Interviewer: An arginine sits on a largely hydrophobic strand in this site on the Anatolevirus minor tail protein, and our binder is a nanobody, numbered sequentially.

The target: MTISAKPAIIFADIVLSVGRETRIGFRLFDRERTPIDVSGARASITVTDRHKALLLTAEGVAQDNTVMFFLESPQTVPDVGEYVATIDQNPFNQPRVAQGLVRFDRTATR

The starting nanobody: EVQLQASGGGLVQPGGSLRLSCAASGIDLGINDVSWYRQAPGKQREVVATITARGDTSYQDSVEGRFTISRDMAKNTVYLQMNSLKPEDTAVYFCNAEYGPGSGVLYWGQGTQVTVSS

The predicted pose of the binder on its target:
Amino acid sequence: MTISAKPAIIFADIVLSVGRETRIGFRLFDRERTPIDVSGARASITVTDRHKALLLTAEGVAQDNTVMFFLESPQTVPDVGEYVATIDQNPFNQPRVAQGLVRFDRTATR
Amino acid sequence: EVQLQASGGGLVQPGGSLRLSCAASGIDLGINDVSWYRQAPGKQREVVATITARGDTSYQDSVEGRFTISRDMAKNTVYLQMNSLKPEDTAVYFCNAEYGPGSGVLYWGQGTQVTVSS
């Protein structure tokens, strides 16, 4: 198995449904826009408020060039938070693969 | 809110046909890449068919010629027409879509069960 190249970081805001599961993922490429095989990598995501207090964390499923997370938002959250997703397949570092703002959508039952 | 929902599954005999639908809210399926996946018990999830934002389609070798992915922009819906179904097509089928063209962010919906047996 070839060691994965360093992923280009996705800078994107995401939406999580309050009190429900959101199934969200990231399609990963290197800086030359070549898909990165992340099968078998450990993926994680951390969501905080704007003061870095932890709101949720999850391990993801990495397969082919995609990491996927099943995120269940707590009921009590701010309107906006922040997230960072990482992979751990490189023995020298745990590169970020995505980061941005989180909008917590309280209308998810519609 | 951002939601996708696959529907149209069921029990069908070998050689039969089904049409699956992937409907979305919060995502315009007419301008984003949409893929159908399936997962059989005990197996890894696999991509079955993709339609790109530009309308290009691609298929897994085992379904090419039997399955057709298409898009109805007026209904914000993507379809998977499955013909000549075989027992090995039995799986939960689900879809994902890119949220914003080129973003790399994907949302997945809950799936629909397809069972092919006599």

How do they meet?

Designer: The binder's CDR3 and adjoining W108 pair backbones with target R23, G25 and R27, while binder E98 forms a salt bridge with that arginine, R27. All structures and outcomes here are computed, with no assay behind them.

Interviewer: Mutations are always the binder's, and their partners the target's. Take E98L/Y99H/S103I/L106W. Besides E98's bridge, L106 lies against G25 and R27, while Y99 and S103 graze V15 and I10. Which way does binding move?

Designer: Sharply downward, by prediction, with no reliable pose. Leucine cannot pair with arginine's charge, and tryptophan may be too bulky.

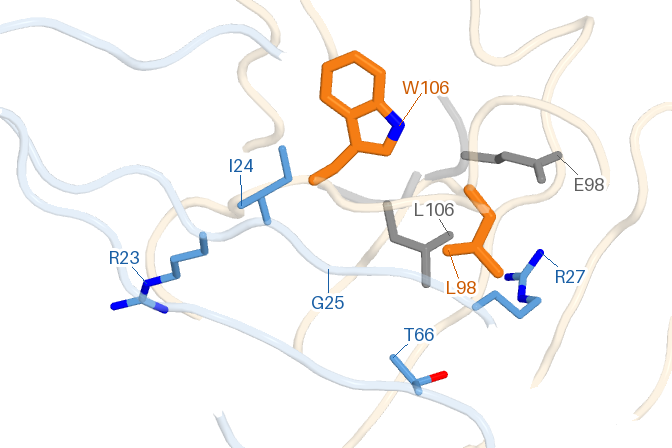
L106W and E98L overlaid on the earlier pose near target G25 and R27, with old side chains gray, new ones orange and target residues blue. In every panel, a dashed line is a polar contact in that particular model; the discussion ignores those that don't recur across predictions.

Interviewer: In E98D/G104Y/L106R, all the original residues contact R27, G104 through a backbone hydrogen bond. True or false: binding strengthens.

Designer: False; predicted binding is much weaker, and placement uncertain. The new arginine may repel R27.

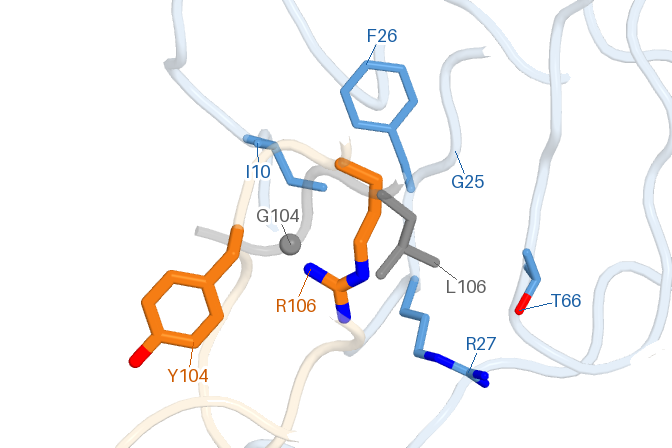
L106R and G104Y near target G25, F26 and R27.

Interviewer: S103E/G104D replaces the serine near I10 and that bonded glycine. Is it worse than the parent, our best so far?

Designer: Yes, far worse in the model, which finds no convincing fit. The loop may need glycine's flexibility or tolerate adjacent acids poorly.

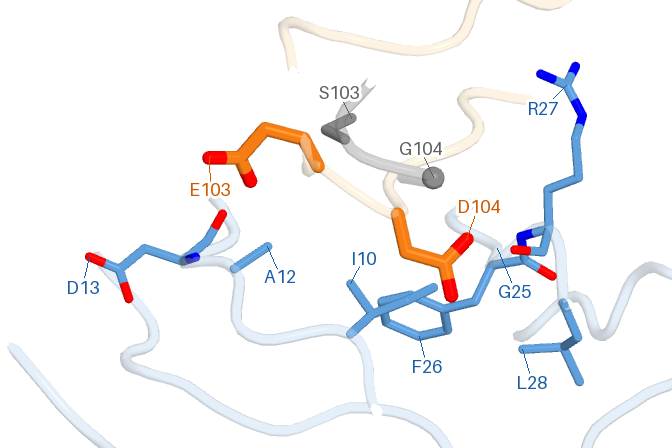
G104D and S103E overlaid on the earlier pose near target I10 and R27.

Interviewer: A53S/L106F changes an alanine without stable contacts and the leucine over G25. How does it compare?

Designer: It is predicted to outperform the parent, and replaces it. F106 keeps the backbone bond to G25 and extends its packing to F26, T66 and M68, although E98's bridge disappears. Glycine's missing side chain plausibly leaves room for a flat ring. S53 stays off the target, but its contribution isn't tested separately.

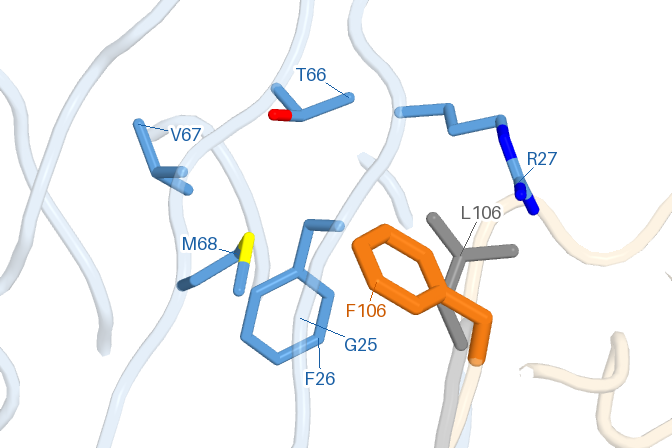
L106F near target G25, F26, T66 and M68.

Interviewer: Y99R/G104Q/F106W alters that ring, the glycine at R27 and a tyrosine now against V15. What happens to predicted affinity?

Designer: It falls steeply, and no pose is trustworthy. Tryptophan may overfill the space phenylalanine occupies.

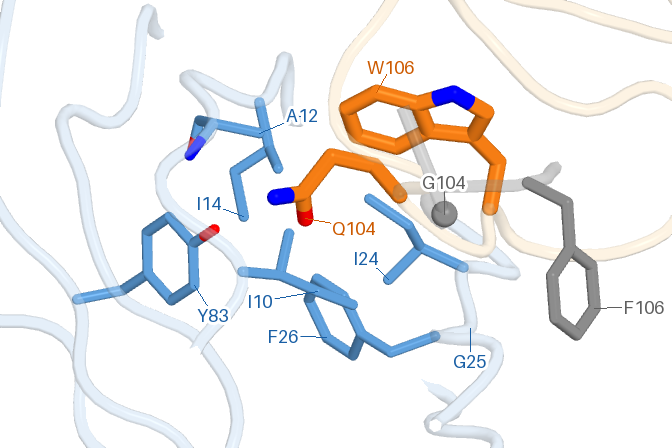
F106W and G104Q overlaid on the earlier pose near target I24, G25 and F26.

Interviewer: S103Y/G104A/Y107V changes the pair near I10 and R27, plus Y107, which rests on T22 and I24 and hydrogen-bonds to V15's backbone. Does affinity drop?

Designer: Yes, predicted affinity drops greatly, without a settled pose. Valine probably cannot match tyrosine's reach, and lacks its hydroxyl.

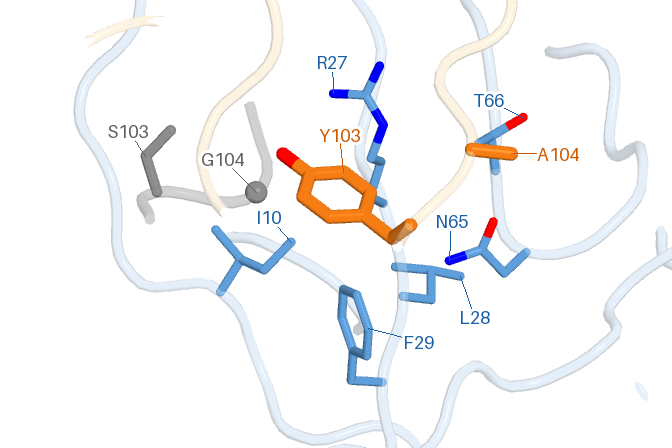
G104A and S103Y overlaid on the earlier pose near target I10 and R27.

Interviewer: G26A/N32M/V34T/S103T changes CDR1 residues with no lasting contacts and the serine grazing I10. Which direction?

Designer: Upward, the model says, making this the parent. A26 packs against target D105 and its backbone bonds to R103, while binder E1 bonds to target T107. Alanine may steady CDR1, though the mutations share the credit. M32 and T34 stay clear, and T103 only brushes I10 and A12.

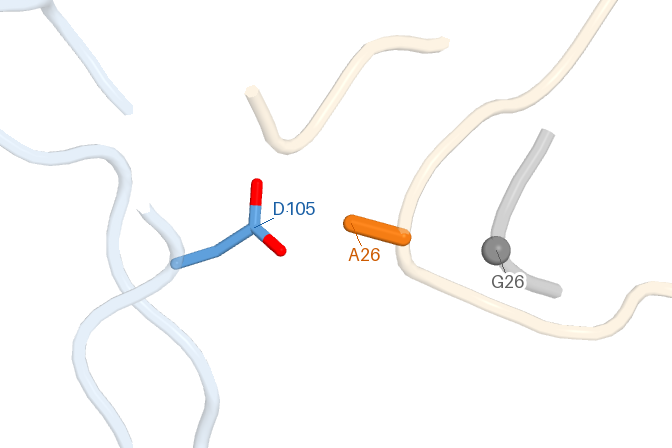
G26A beside target D105.

Interviewer: A26G/T57A/E98D changes the alanine at D105, a threonine off the interface, and E98, again bridging and packing against R27. True or false: binding improves.

Designer: False; computed binding weakens greatly. G26 loses alanine's contacts, and D98 keeps the bridge without the packing. Both shortened side chains could contribute.

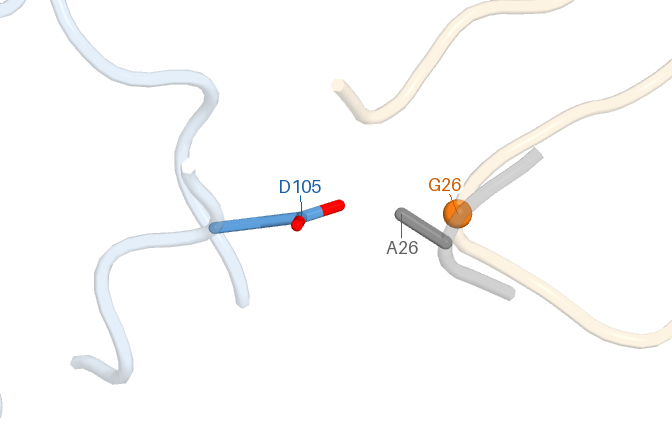
A26G beside target D105.

Interviewer: In N96Q/G104R/F106N/Y107Q, N96 grazes R27, G104 bonds to it, and the rings cover G25 and I24. Is this mutant worse?

Designer: Yes, much worse by prediction, with no dependable pose. Polar amides probably suit this greasy surface poorly.

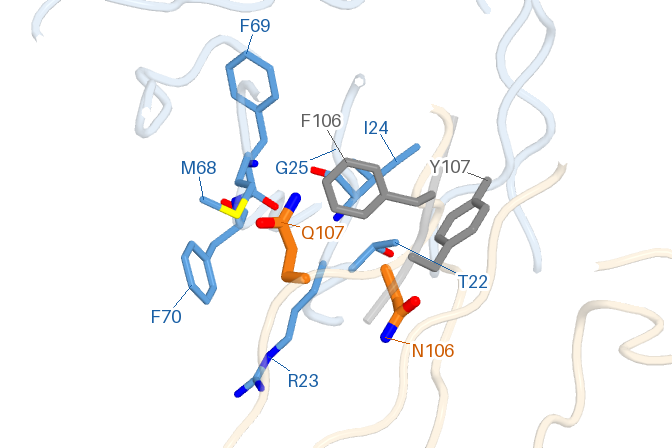
F106N and Y107Q overlaid on the earlier pose near target I24, G25 and M68.

Interviewer: How does V105E/Y107L compare? V105 nestles against I24 and F26, and Y107 bonds to V15.

Designer: It is expected to fall far short, and its position is unresolved. Burying a charge against hydrophobic residues is probably costly.

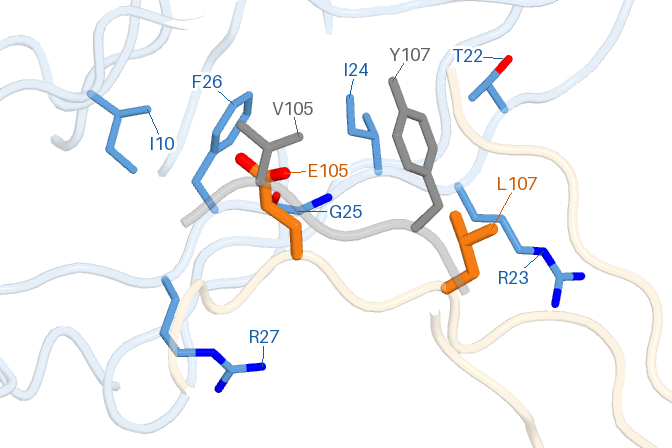
V105E and Y107L overlaid on the earlier pose near target I24 and F26.

Interviewer: A26G/T103S/F106L restores starting residues at the contacts with D105, I10 and G25. How does predicted affinity respond?

Designer: It plunges, leaving no credible pose. Losing alanine's and phenylalanine's packing may matter, though the starting design docks with these same residues, so the explanation is incomplete.

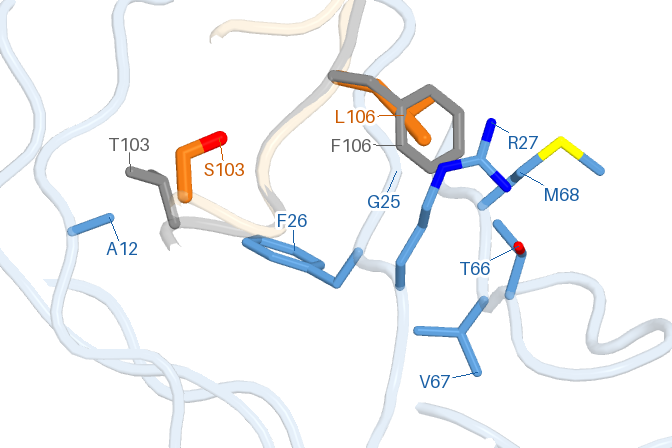
F106L and T103S near target A12, G25 and M68.

Interviewer: F106I/Y107F changes the ring reaching M68 and the tyrosine bonded to V15. Does it reduce affinity?

Designer: Yes, heavily, in the prediction. I106 keeps its backbone bond but misses F26, T66 and M68. F107 still packs, but loses the V15 bond. Ring coverage and the hydroxyl may both matter.

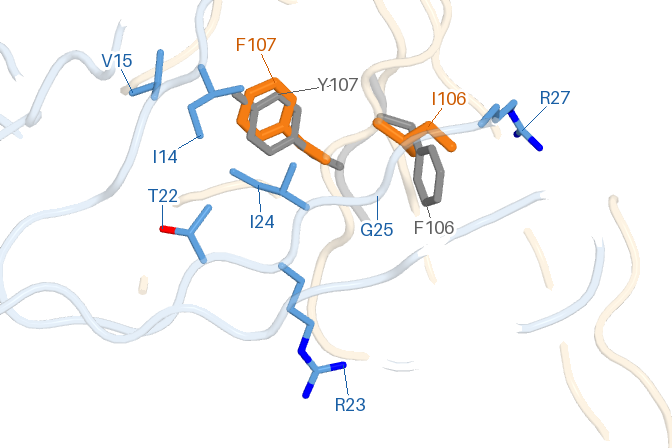
F106I and Y107F near target V15, I24 and G25.

Interviewer: F106Y/Y107L changes the same rings over G25 and I24. Where does binding go?

Designer: Far downward, as modelled, with no clear docking. Leucine cannot make tyrosine's hydrogen bond, so I can't single out Y106.

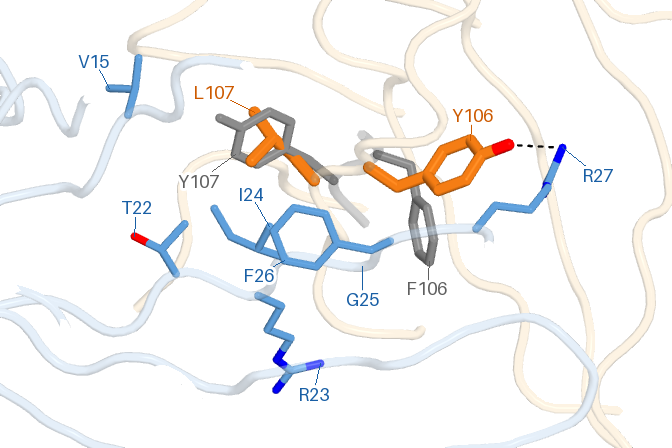
F106Y and Y107L near target V15, I24 and G25.

Interviewer: I31T/R54G/P101K changes a residue in each CDR, none steadily touching the target. True or false: binding strengthens.

Designer: True, predicted binding improves, and this becomes the parent. The new residues still make no steady contact, but binder Y99 now meets target A12 and bonds to D13's backbone, while binder G102 bonds to target R33. The loops may settle differently; the contacts don't reveal which mutation is responsible.

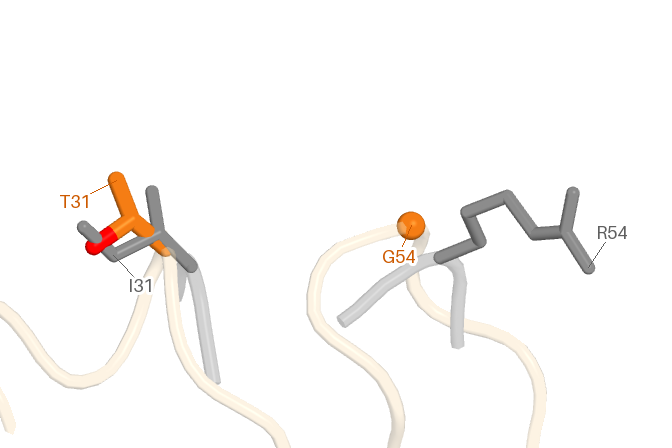
I31T and R54G, with no target residue near enough to draw.

Interviewer: T103E/G104F/F106M replaces the threonine brushing A12, the glycine at R27 and the ring over G25. Is it worse?

Designer: Yes, far worse computationally, with no firm pose. Flexible methionine may cover the patch less well, and F104 may strain the loop.

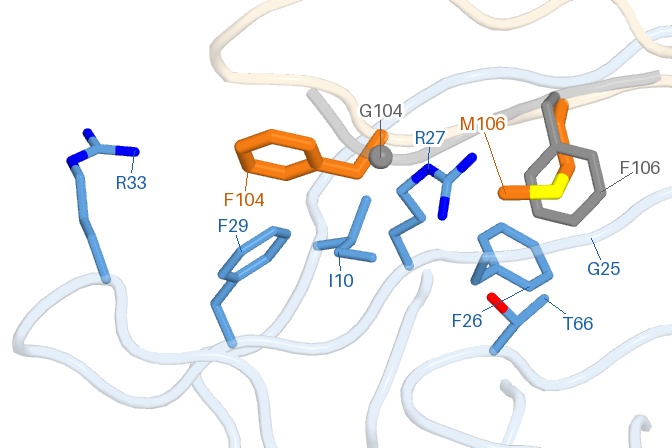
F106M and G104F near target G25, F26 and R27.

Interviewer: How about Y99W/G104D/F106A/Y107H? The originals bond to the backbones of D13, R27, G25 and V15, respectively.

Designer: It is predicted to underperform badly, and cannot be placed reliably. Both tyrosine hydroxyls go, and alanine probably leaves the hydrophobic patch bare.

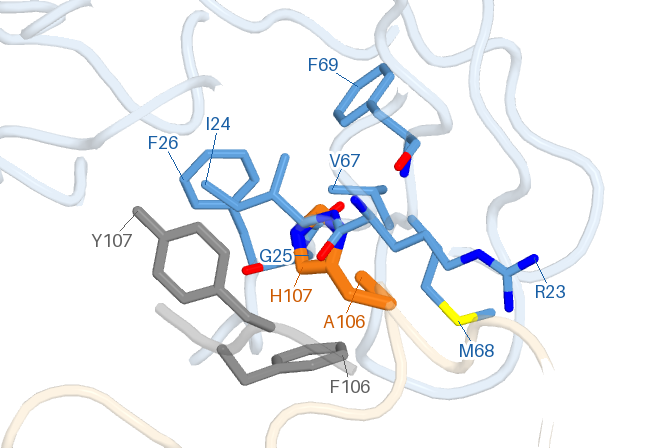
F106A and Y107H overlaid on the earlier pose near target I24, G25 and M68.

Interviewer: G102V/Y107A changes the glycine bonded to R33 and the tyrosine on T22 and I24. Describe the predicted affinity.

Designer: It falls a long way, with the pose in doubt. Alanine gives up ring and hydroxyl, and valine may restrict the turn.

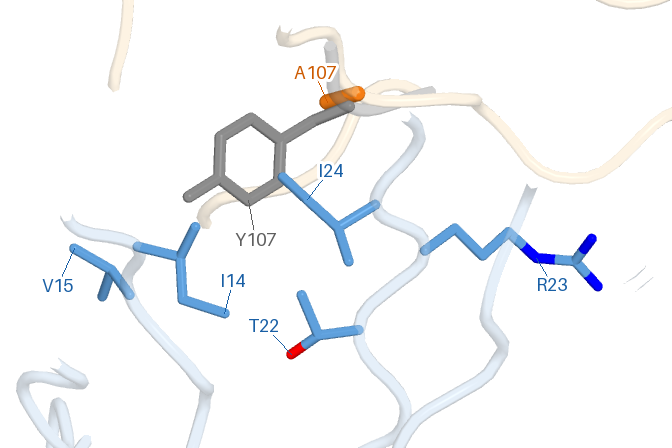
Y107A near target V15, T22 and I24.

Interviewer: G104D/Y107L changes the residues bonded to R27 and V15. Does it reduce affinity?

Designer: Yes, the predicted reduction is large. D104 keeps the backbone bond, packs against I10, R27 and F29, and forms a salt bridge with R33. But L107 touches only I24, and binder V2 loses V15 and S17. So a side chain can fit at 104, but its gains apparently don't offset the losses.

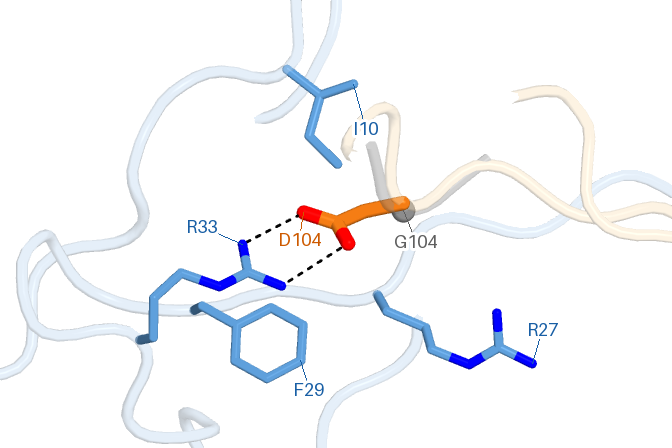
G104D near target I10, R27, F29 and R33.

Interviewer: Which design is best overall?

Designer: The one combining A53S/L106F, G26A/N32M/V34T/S103T and I31T/R54G/P101K. Its interface is confidently modelled, and its predicted binding far exceeds the start's.

Its sequence: EVQLQASGGGLVQPGGSLRLSCAASAIDLGTMDTSWYRQAPGKQREVVATITSGGDTSYQDSVEGRFTISRDMAKNTVYLQMNSLKPEDTAVYFCNAEYGKGTGVFYWGQGTQVTVSS

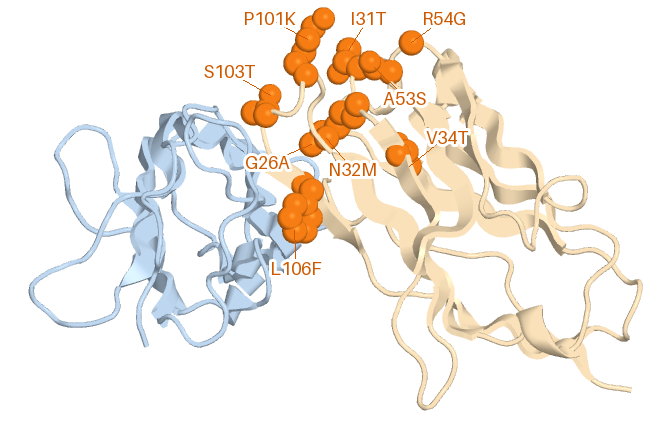
The final complex, target pale blue and binder pale orange, with side chains changed from the start as orange spheres.

Interviewer: What does this target want?

Designer: The predictions favor backbone pairing from binder G104, F106 and W108 to target R27, G25 and R23. They favor a small hydrophobic residue at 105 against I24 and F26, phenylalanine at 106 reaching M68, and tyrosine at 107 bonding to V15. Around that core, binder E98 pairs with target R27, Y99 bonds to D13, and A26 rests on D105.

They disfavor charged or polar replacements at 105 and 106, and giving up G104 or Y107. Every mutant replacing either of those fares far worse, though always with other mutations present, so these preferences remain inferences.